# Designing a nanobody against bile acid 7-alpha dehydratase

The target is bile acid 7-alpha dehydratase, a bacterial enzyme involved in making secondary bile acids.

Target sequence: MIDLDIQRMADLEAIRSLRIRYSHYLDGNHMDELAALFAPDALCDAGRGLWQGREQIRAGLSAAFEAYDHDVEGSYPFLHAVTNHWIEFLDADTAQGRCYLIDLETMSKRERDPWLLLGSYADEYRRVDGRWFITRTRLDIFWPERQAGGGLPGRDLILPEAYPAS

The binder is a 122-residue nanobody that starts as: EVQLLESGGGEVQPGGSLRLSCAASGSVGTFAMMSWYRQAPGKQREWVSTILASGKTYYAESVKGRFTISRDNAKNTLYLQMSSLRAEDTAVYYCARVDLNPYYPGGDYIYWGQGTLVTVKP

Modelled complex:
């Protein structure tokens, strides 16, 4: 059925924009804008512990940026490319989604080979006062943690389960 | 293995002050950030404060203006100066440390201390 509600189409675009802007704001060191993509009580698990609320998320993402700003010029050596964004609405104001992360180191001039990180984001979203926010996210890293020759990321990709209530 | 040891907890009157310490020992890596968390009886662990390797600091709203996080890089020791203590600050305080993964981004190591009890009594 292609009974496309104009509002549903706008909501899909708004949710996709959250993930697009996440990558631009993180890579560009726009931490205020990046934190604002999250609900005030959002939960973020970026593989460095569970961060609760905008301020802890801001601290954690700022730490990630600073760890890899090797030339101290406010430049980040990675591009966070997101693809294959699958979005499911749970009701009019809540959704969940998944996308792939292809993360390339672009400015590490010290090594011969660039770093490649492959993973996925598992997200929950909520609309509040006409705006969509990320309410929960988990980054699952699938490569380079796998054995060499073990295949491409899709082999080990496990569909995320719903986030537990607690 | 990295071990974190908190100290400085104890009993204090409302309005009083305490200074918590967290010393890191063992094979430590490159420091990215350290944090304080707390857990009151029957409650979930909550974030208190974070300091980045750059020295930037962040605080939960409930403690802003009363608590100060700091770190002595030479001693690998994290501090939390607590002042104007209130009954709701009673909790076990935990130190957490994140070290960079030396092989790839995004797989950083996180370590937890065992906790130190702070009790604010009337």
């Amino acid at each position: 059925m292609i009974d496309l509600d104009i509002q549903r189409m706008a909501d899909l675009e708004a949710i996709r924009s959250l993930r697009i802007r996440y990558s631009h704001y993180l890579d560009g060191n726009h931490m205020d804008e990046l934190a604002a993509l999250f609900a005030p009580d959002a939960l973020c698990d970026a593989g460095r512990g569970l961060w609760q609320g905008r301020e802890q998320i801001r601290a954690g993402l700022s730490a990630a940026f600073e760890a890899y700003d090797h030339d101290v010029e406010g430049s980040y050596p990675f591009l966070h490319a997101v693809t294959n964004h699958w979005i499911e609405f749970l009701d009019a104001d809540t959704a969940q989604g998944r996308c792939y992360l292809i993360d390339l180191e672009t400015m590490s001039k010290r090594e011969r080979d660039p770093w490649l990180l492959l993973g996925s984001y598992a997200d929950e979203y909520r609309r509040v006062d006409g705006r969509w926010f990320i309410t929960r996210t988990r980054l699952d890293i699938f490569w380079p943690e796998r054995q060499a020759g073990g295949g491409l990321p899709g082999r080990d990709l496990i569909l995320p389960e719903a986030y537990p209530a607690s | 293995e990295v071990q974190l040891l908190e100290s400085g907890g104890g009993e204090v009157q409302p309005g009083g002050s305490l200074r918590l310490s967290c010393a890191a020992s063992g094979s430590v890596g490159t420091f990215a950030m350290m944090s304080w968390y707390r857990q009151a009886p029957g409650k979930q662990r909550e974030w208190v404060s974070t300091i980045l390797a750059s020295g930037k600091t962040y605080y939960a709203e409930s403690v802003k203006g009363r608590f100060t996080i700091s770190r002595d890089n030479a001693k690998n020791t994290l501090y939390l100066q607590m002042s104007s203590l209130r009954a709701e600050d009673t909790a076990v305080y935990y130190c957490a440390r994140v070290d960079l993964n030396p092989y790839y981004p995004g797989g950083d190591y996180i370590y937890w201390g065992q906790g130190t009890l702070v009790t604010v009594k009337p």

The site centres on a helical stretch of the target from E55 to Y68, where alanines lie among charged and polar residues. Nearby loops contribute R48, H70, P144 and E145. Numbering is sequential along each chain and follows no antibody scheme. All structures and outcomes here come from computation, not experiment.

## 1. Y58F

Problem: Would the Y58F mutant, in CDR2, be a stronger or a weaker candidate for binding than the starting design?

Solution: Stronger, the prediction suggests, and it becomes the current lead. Both rings rest against target R58 and A59. Phenylalanine lacks only the hydroxyl, so a less polar ring may suit this patch, though the unchanged contacts do not explain the gain.

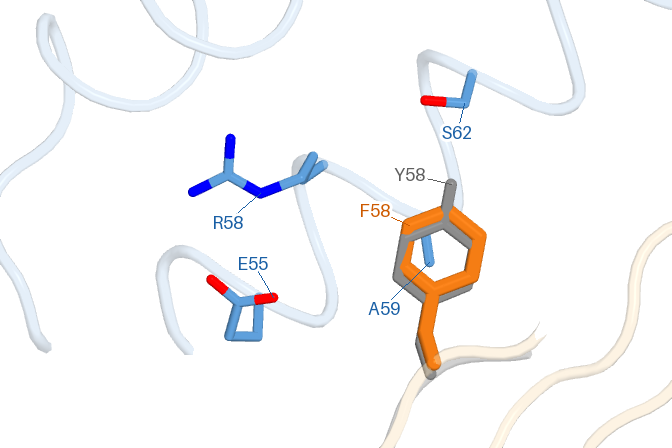
Y58F, with the old side chain in gray, the new one in orange, and target E55, R58, A59 and S62 in blue. Each close-up shows one of several predicted models, with close polar atoms joined by dashes; the text follows the consensus of the predictions, so the two can differ.

## 2. T50F

Problem: Does T50F, in CDR2, gain or lose affinity compared with the current lead?

Solution: It loses a great deal of predicted affinity. Either residue touches target A59, but with phenylalanine the binder shifts. Binder Y37 loses its hydrogen bond to target Q56, and binder E61 approaches the like-charged target E55. The ring is probably too bulky here.

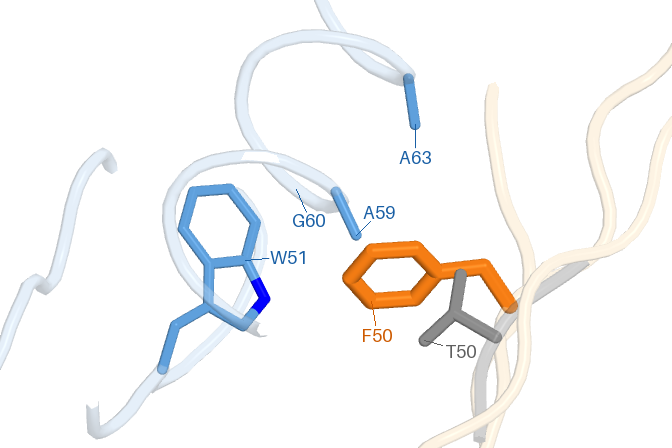
T50F beside target W51, A59, G60 and A63.

## 3. S54E

Problem: What's the binding outcome of S54E, in CDR2?

Solution: A large predicted reduction. Serine forms a hydrogen bond with target E66, whereas the mutant cannot be placed reliably on the target. A longer, negatively charged side chain may both crowd and repel that glutamate.

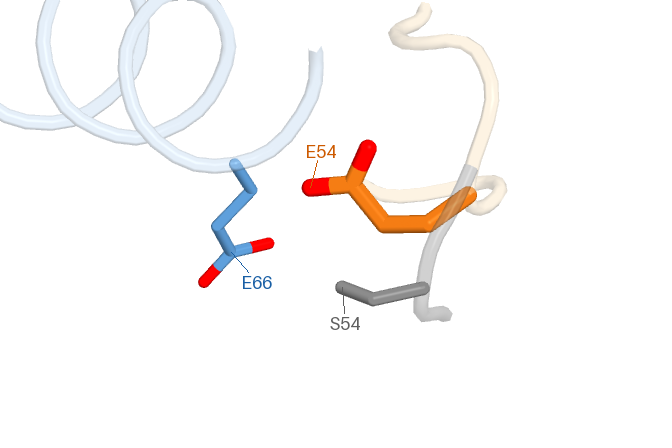
S54E beside target E66.

## 4. S54V

Problem: Is S54V bad news for binding?

Solution: Yes, modelled binding suffers. Valine still touches target E66 but has no hydroxyl to keep the hydrogen bond. A nonpolar contact seems a poor substitute next to a carboxylate.

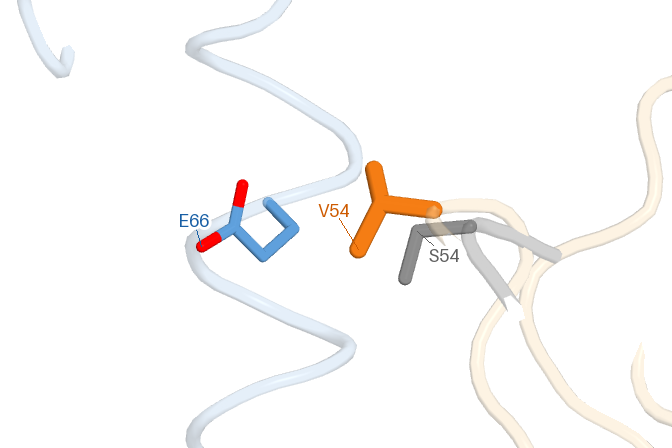
S54V with target E66.

## 5. M33W

Problem: Does M33W, in CDR1, damage the interface?

Solution: Yes, binding is expected to weaken. Methionine lies against target G60 and A63. Tryptophan keeps A63 but trades G60 for target R48, and the binder moves. A rigid double ring may fit this part of the helix less well than a flexible chain.

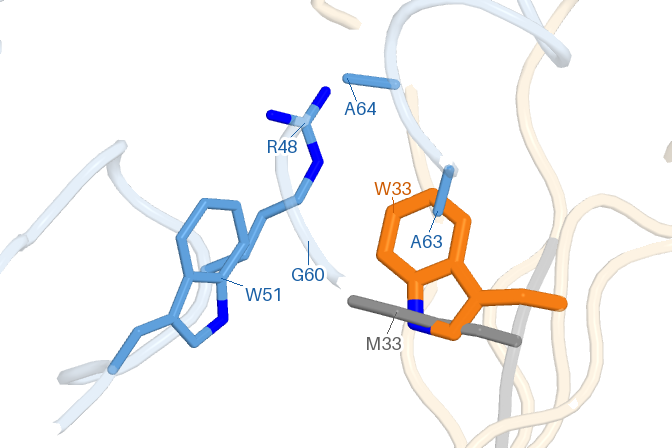
M33W among target R48, W51, G60, A63 and A64.

## 6. F58L

Problem: Would F58L make a stronger or a weaker candidate?

Solution: Much weaker, by prediction. Phenylalanine covers target R58 and A59, while the leucine mutant yields no dependable binding arrangement. Leucine is also hydrophobic, so the ring's broad, flat face is probably what matters.

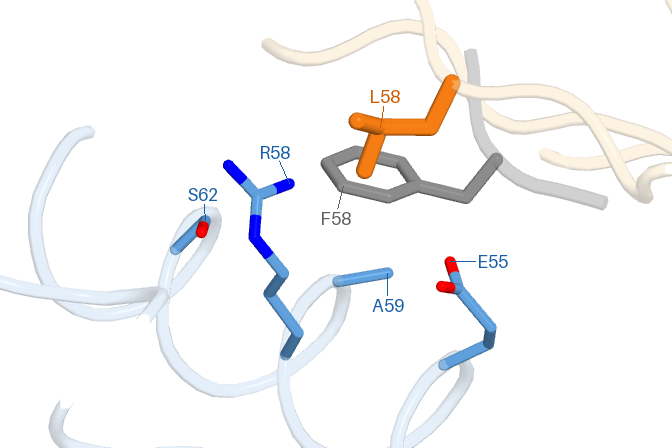
F58L near target E55, R58, A59 and S62.

## 7. L100Q

Problem: Does L100Q, in CDR3, gain or lose affinity against the current lead?

Solution: It loses computed affinity. Glutamine keeps leucine's contact with target A67, but binder P105 comes away from target L117. Alanine's methyl group offers an amide no hydrogen bond, which may explain the preference for leucine.

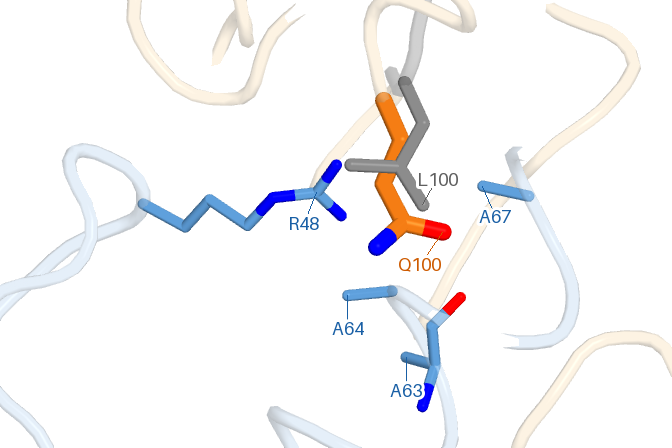
L100Q with target R48, A63, A64 and A67.

## 8. T50L

Problem: What does T50L do to binding?

Solution: It reduces predicted binding. Leucine meets target A59 as threonine does, while binder F31 gains contact with target A67 and H70, and binder W47 with target A59. These additions do not explain the decline. Taken with T50F, however, the result suggests that the penalty grows with side-chain size.

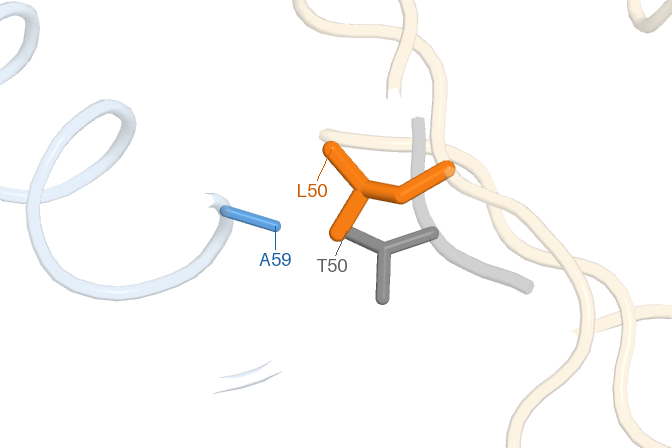
T50L beside target A59.

## 9. F58M

Problem: Frankly, is F58M bad news for binding?

Solution: Yes, predicted binding suffers badly. With methionine replacing the ring that rests on target R58 and A59, the binder's placement becomes uncertain. As with leucine, a nonaromatic hydrophobic chain appears insufficient.

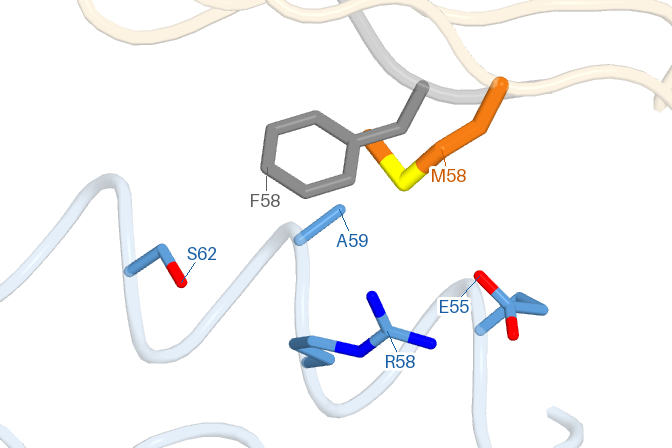
F58M near target E55, R58, A59 and S62.

## 10. K56Y

Problem: Can you tell whether K56Y, in CDR2, damages the interface?

Solution: Yes, binding is predicted to suffer. Lysine forms a salt bridge with target E66, which tyrosine only grazes. Binder P105 also exchanges target Y68 for R48 and I141. The lost charge pairing is a plausible cause.

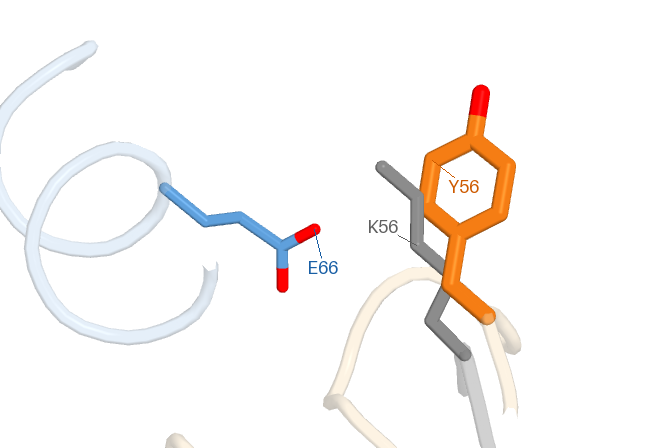
K56Y beside target E66.

## 11. P102S

Problem: Would P102S, in CDR3, give a stronger or a weaker candidate?

Solution: Stronger, according to the prediction, so the current lead now carries Y58F and P102S. Proline simply rests against target H70, whereas serine engages it through a backbone hydrogen bond. Replacing proline frees a backbone NH and relaxes the chain's geometry, which may let the loop settle against the target.

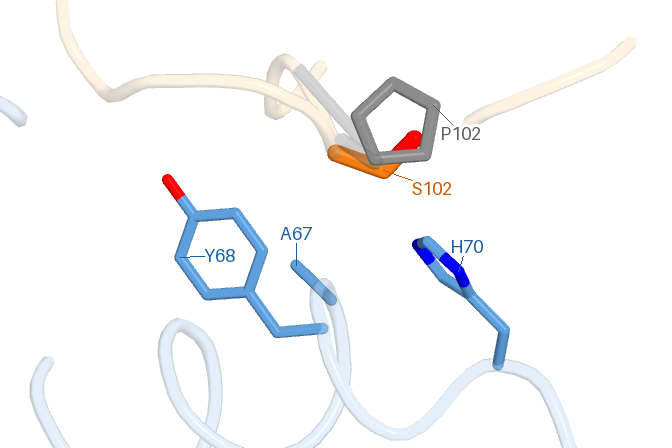
P102S with target A67, Y68 and H70.

## 12. S54N

Problem: Does S54N gain or lose affinity relative to the current lead?

Solution: Its predicted affinity falls sharply. Serine bonds to target E66, but no trustworthy complex emerges with asparagine. Since asparagine can also donate hydrogen bonds, serine's small size and geometry probably matter alongside its polarity.

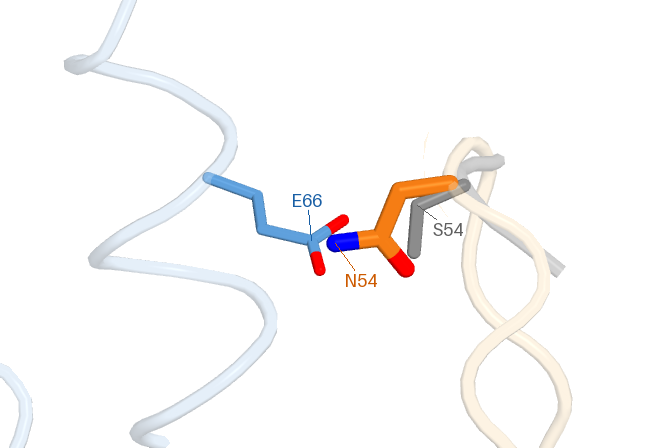
S54N beside target E66, with the mutant laid onto the earlier design's pose.

## 13. L52I

Problem: What's the binding outcome of L52I, in CDR2?

Solution: A steep reduction in modelled binding. Both isomers touch target S62, A63 and E66, yet the binder repositions. Binder L100 leaves target R48 and A63, and binder S102 loses its backbone bond to target H70. Branching closer to the backbone may alter the fit enough to disturb CDR3.

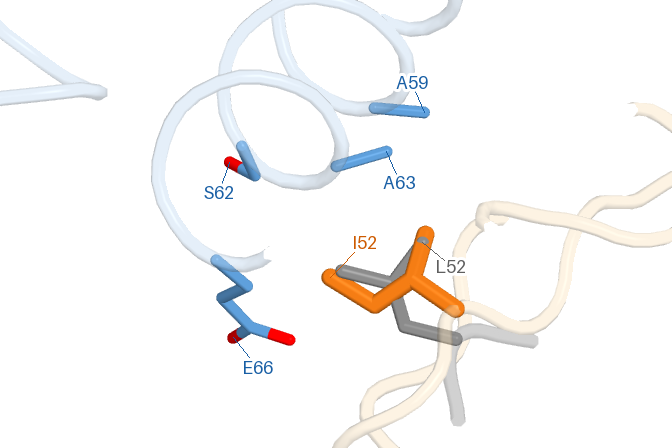
L52I among target A59, S62, A63 and E66.

## 14. L52T

Problem: Does L52T spell trouble for binding?

Solution: Yes, computed binding declines. Threonine keeps target A63 and E66 and adds a hydrogen bond to the latter, but gives up target S62. Despite new contacts from binder M33 and S54, the same CDR3 contacts disappear as with isoleucine. Both replacements branch at the beta carbon, a shape this position seems to tolerate poorly.

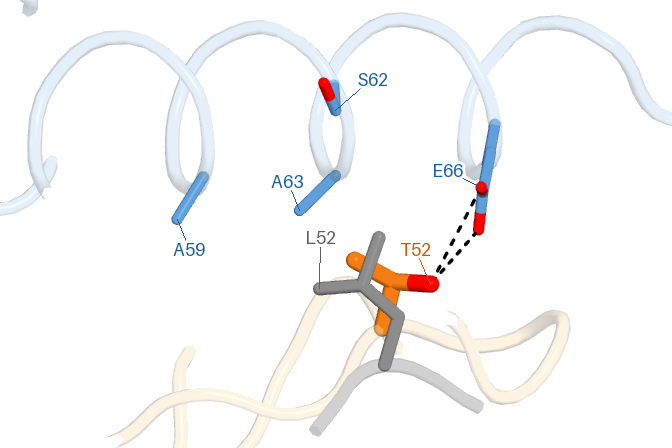
L52T among target A59, S62, A63 and E66.

## 15. F58L

Problem: Does F58L damage the interface when P102S is present?

Solution: Yes, binding is expected to suffer greatly. Without the ring against target R58 and A59, the mutant again has no convincing placement. The CDR3 substitution does not appear to relieve the need for an aromatic residue here.

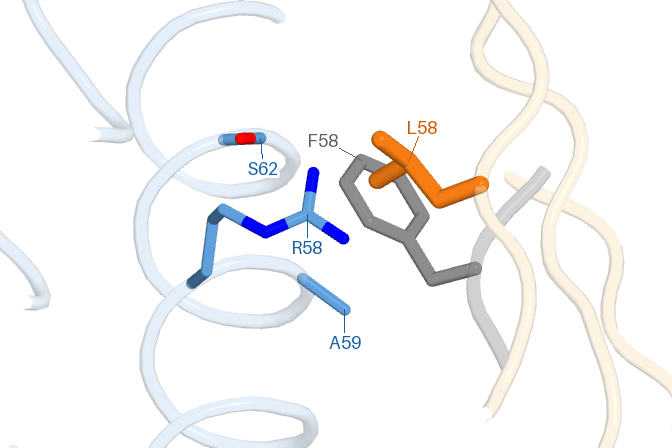
F58L near target R58, A59 and S62.

## 16. M33E

Problem: Would M33E be a stronger or a weaker candidate?

Solution: Far weaker, as predicted. Methionine sits against target A63, while glutamate only skims target R48, G60 and A63. The binder shifts, breaking the hydrogen bond from its Y37 to target Q56 and separating its F58 from target R58 and its L100 from target R48. A charge is probably costly against this largely nonpolar patch.

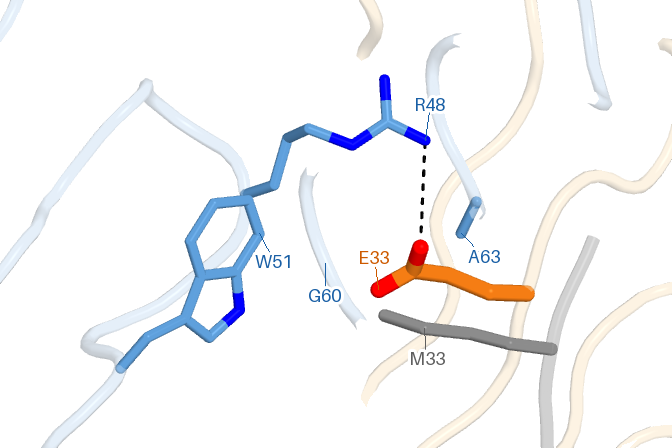
M33E with target R48, W51, G60 and A63.

## The resulting design

The best design overall combines Y58F and P102S. It is predicted to bind better than the starting nanobody, and its interface is modelled with confidence.

Final sequence: EVQLLESGGGEVQPGGSLRLSCAASGSVGTFAMMSWYRQAPGKQREWVSTILASGKTFYAESVKGRFTISRDNAKNTLYLQMSSLRAEDTAVYYCARVDLNSYYPGGDYIYWGQGTLVTVKP

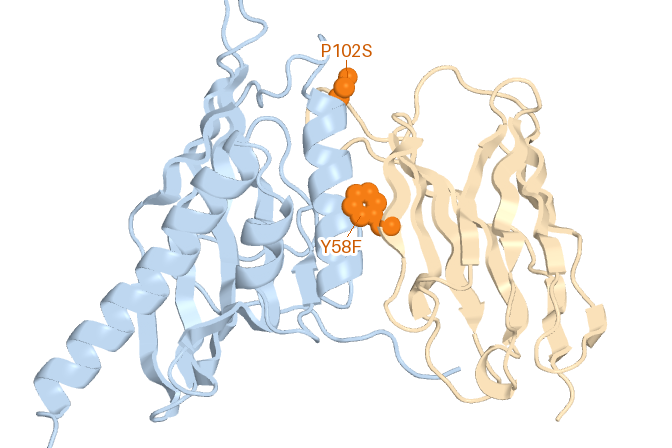
The whole final complex, with the target in pale blue, the binder in pale orange, and the Y58F and P102S side chains as orange spheres.

## What this target wants from a binder

The predictions favor closely fitted, mostly nonpolar contacts along the target helix. Binder F58 covers target R58 and A59, binder T50 meets A59, binder M33 and L52 share target A63, and binder L100 reaches A63 and A67. The preferred side chains are an aromatic ring at 58, ideally phenylalanine, a compact threonine at 50, a flexible methionine at 33, and leucines at 52 and 100. In the binder's framework, W47 lies against target E55 and Q56, Y37 bonds to Q56, and Q44 bonds to the backbone of target Y163, though none of these is varied.

Near target E66, the predictions favor a small hydroxyl at binder 54 and lysine over tyrosine at binder 56, although the lysine's salt bridge is not among the final model's contacts. In CDR3, they favor serine over proline at 102, with a backbone bond to target H70. The unvaried binder D108 forms a salt bridge with target R48, which binder N101 and P105 also contact, and binder Y104 bonds to target E145.

On the binder, the predictions disfavor extra bulk at 50, tryptophan or glutamate at 33, beta branching at 52, larger residues at 54, nonaromatic chains at 58 and a polar amide at 100. New contacts alone are a poor guide, since several mutants gain them and still lose predicted affinity.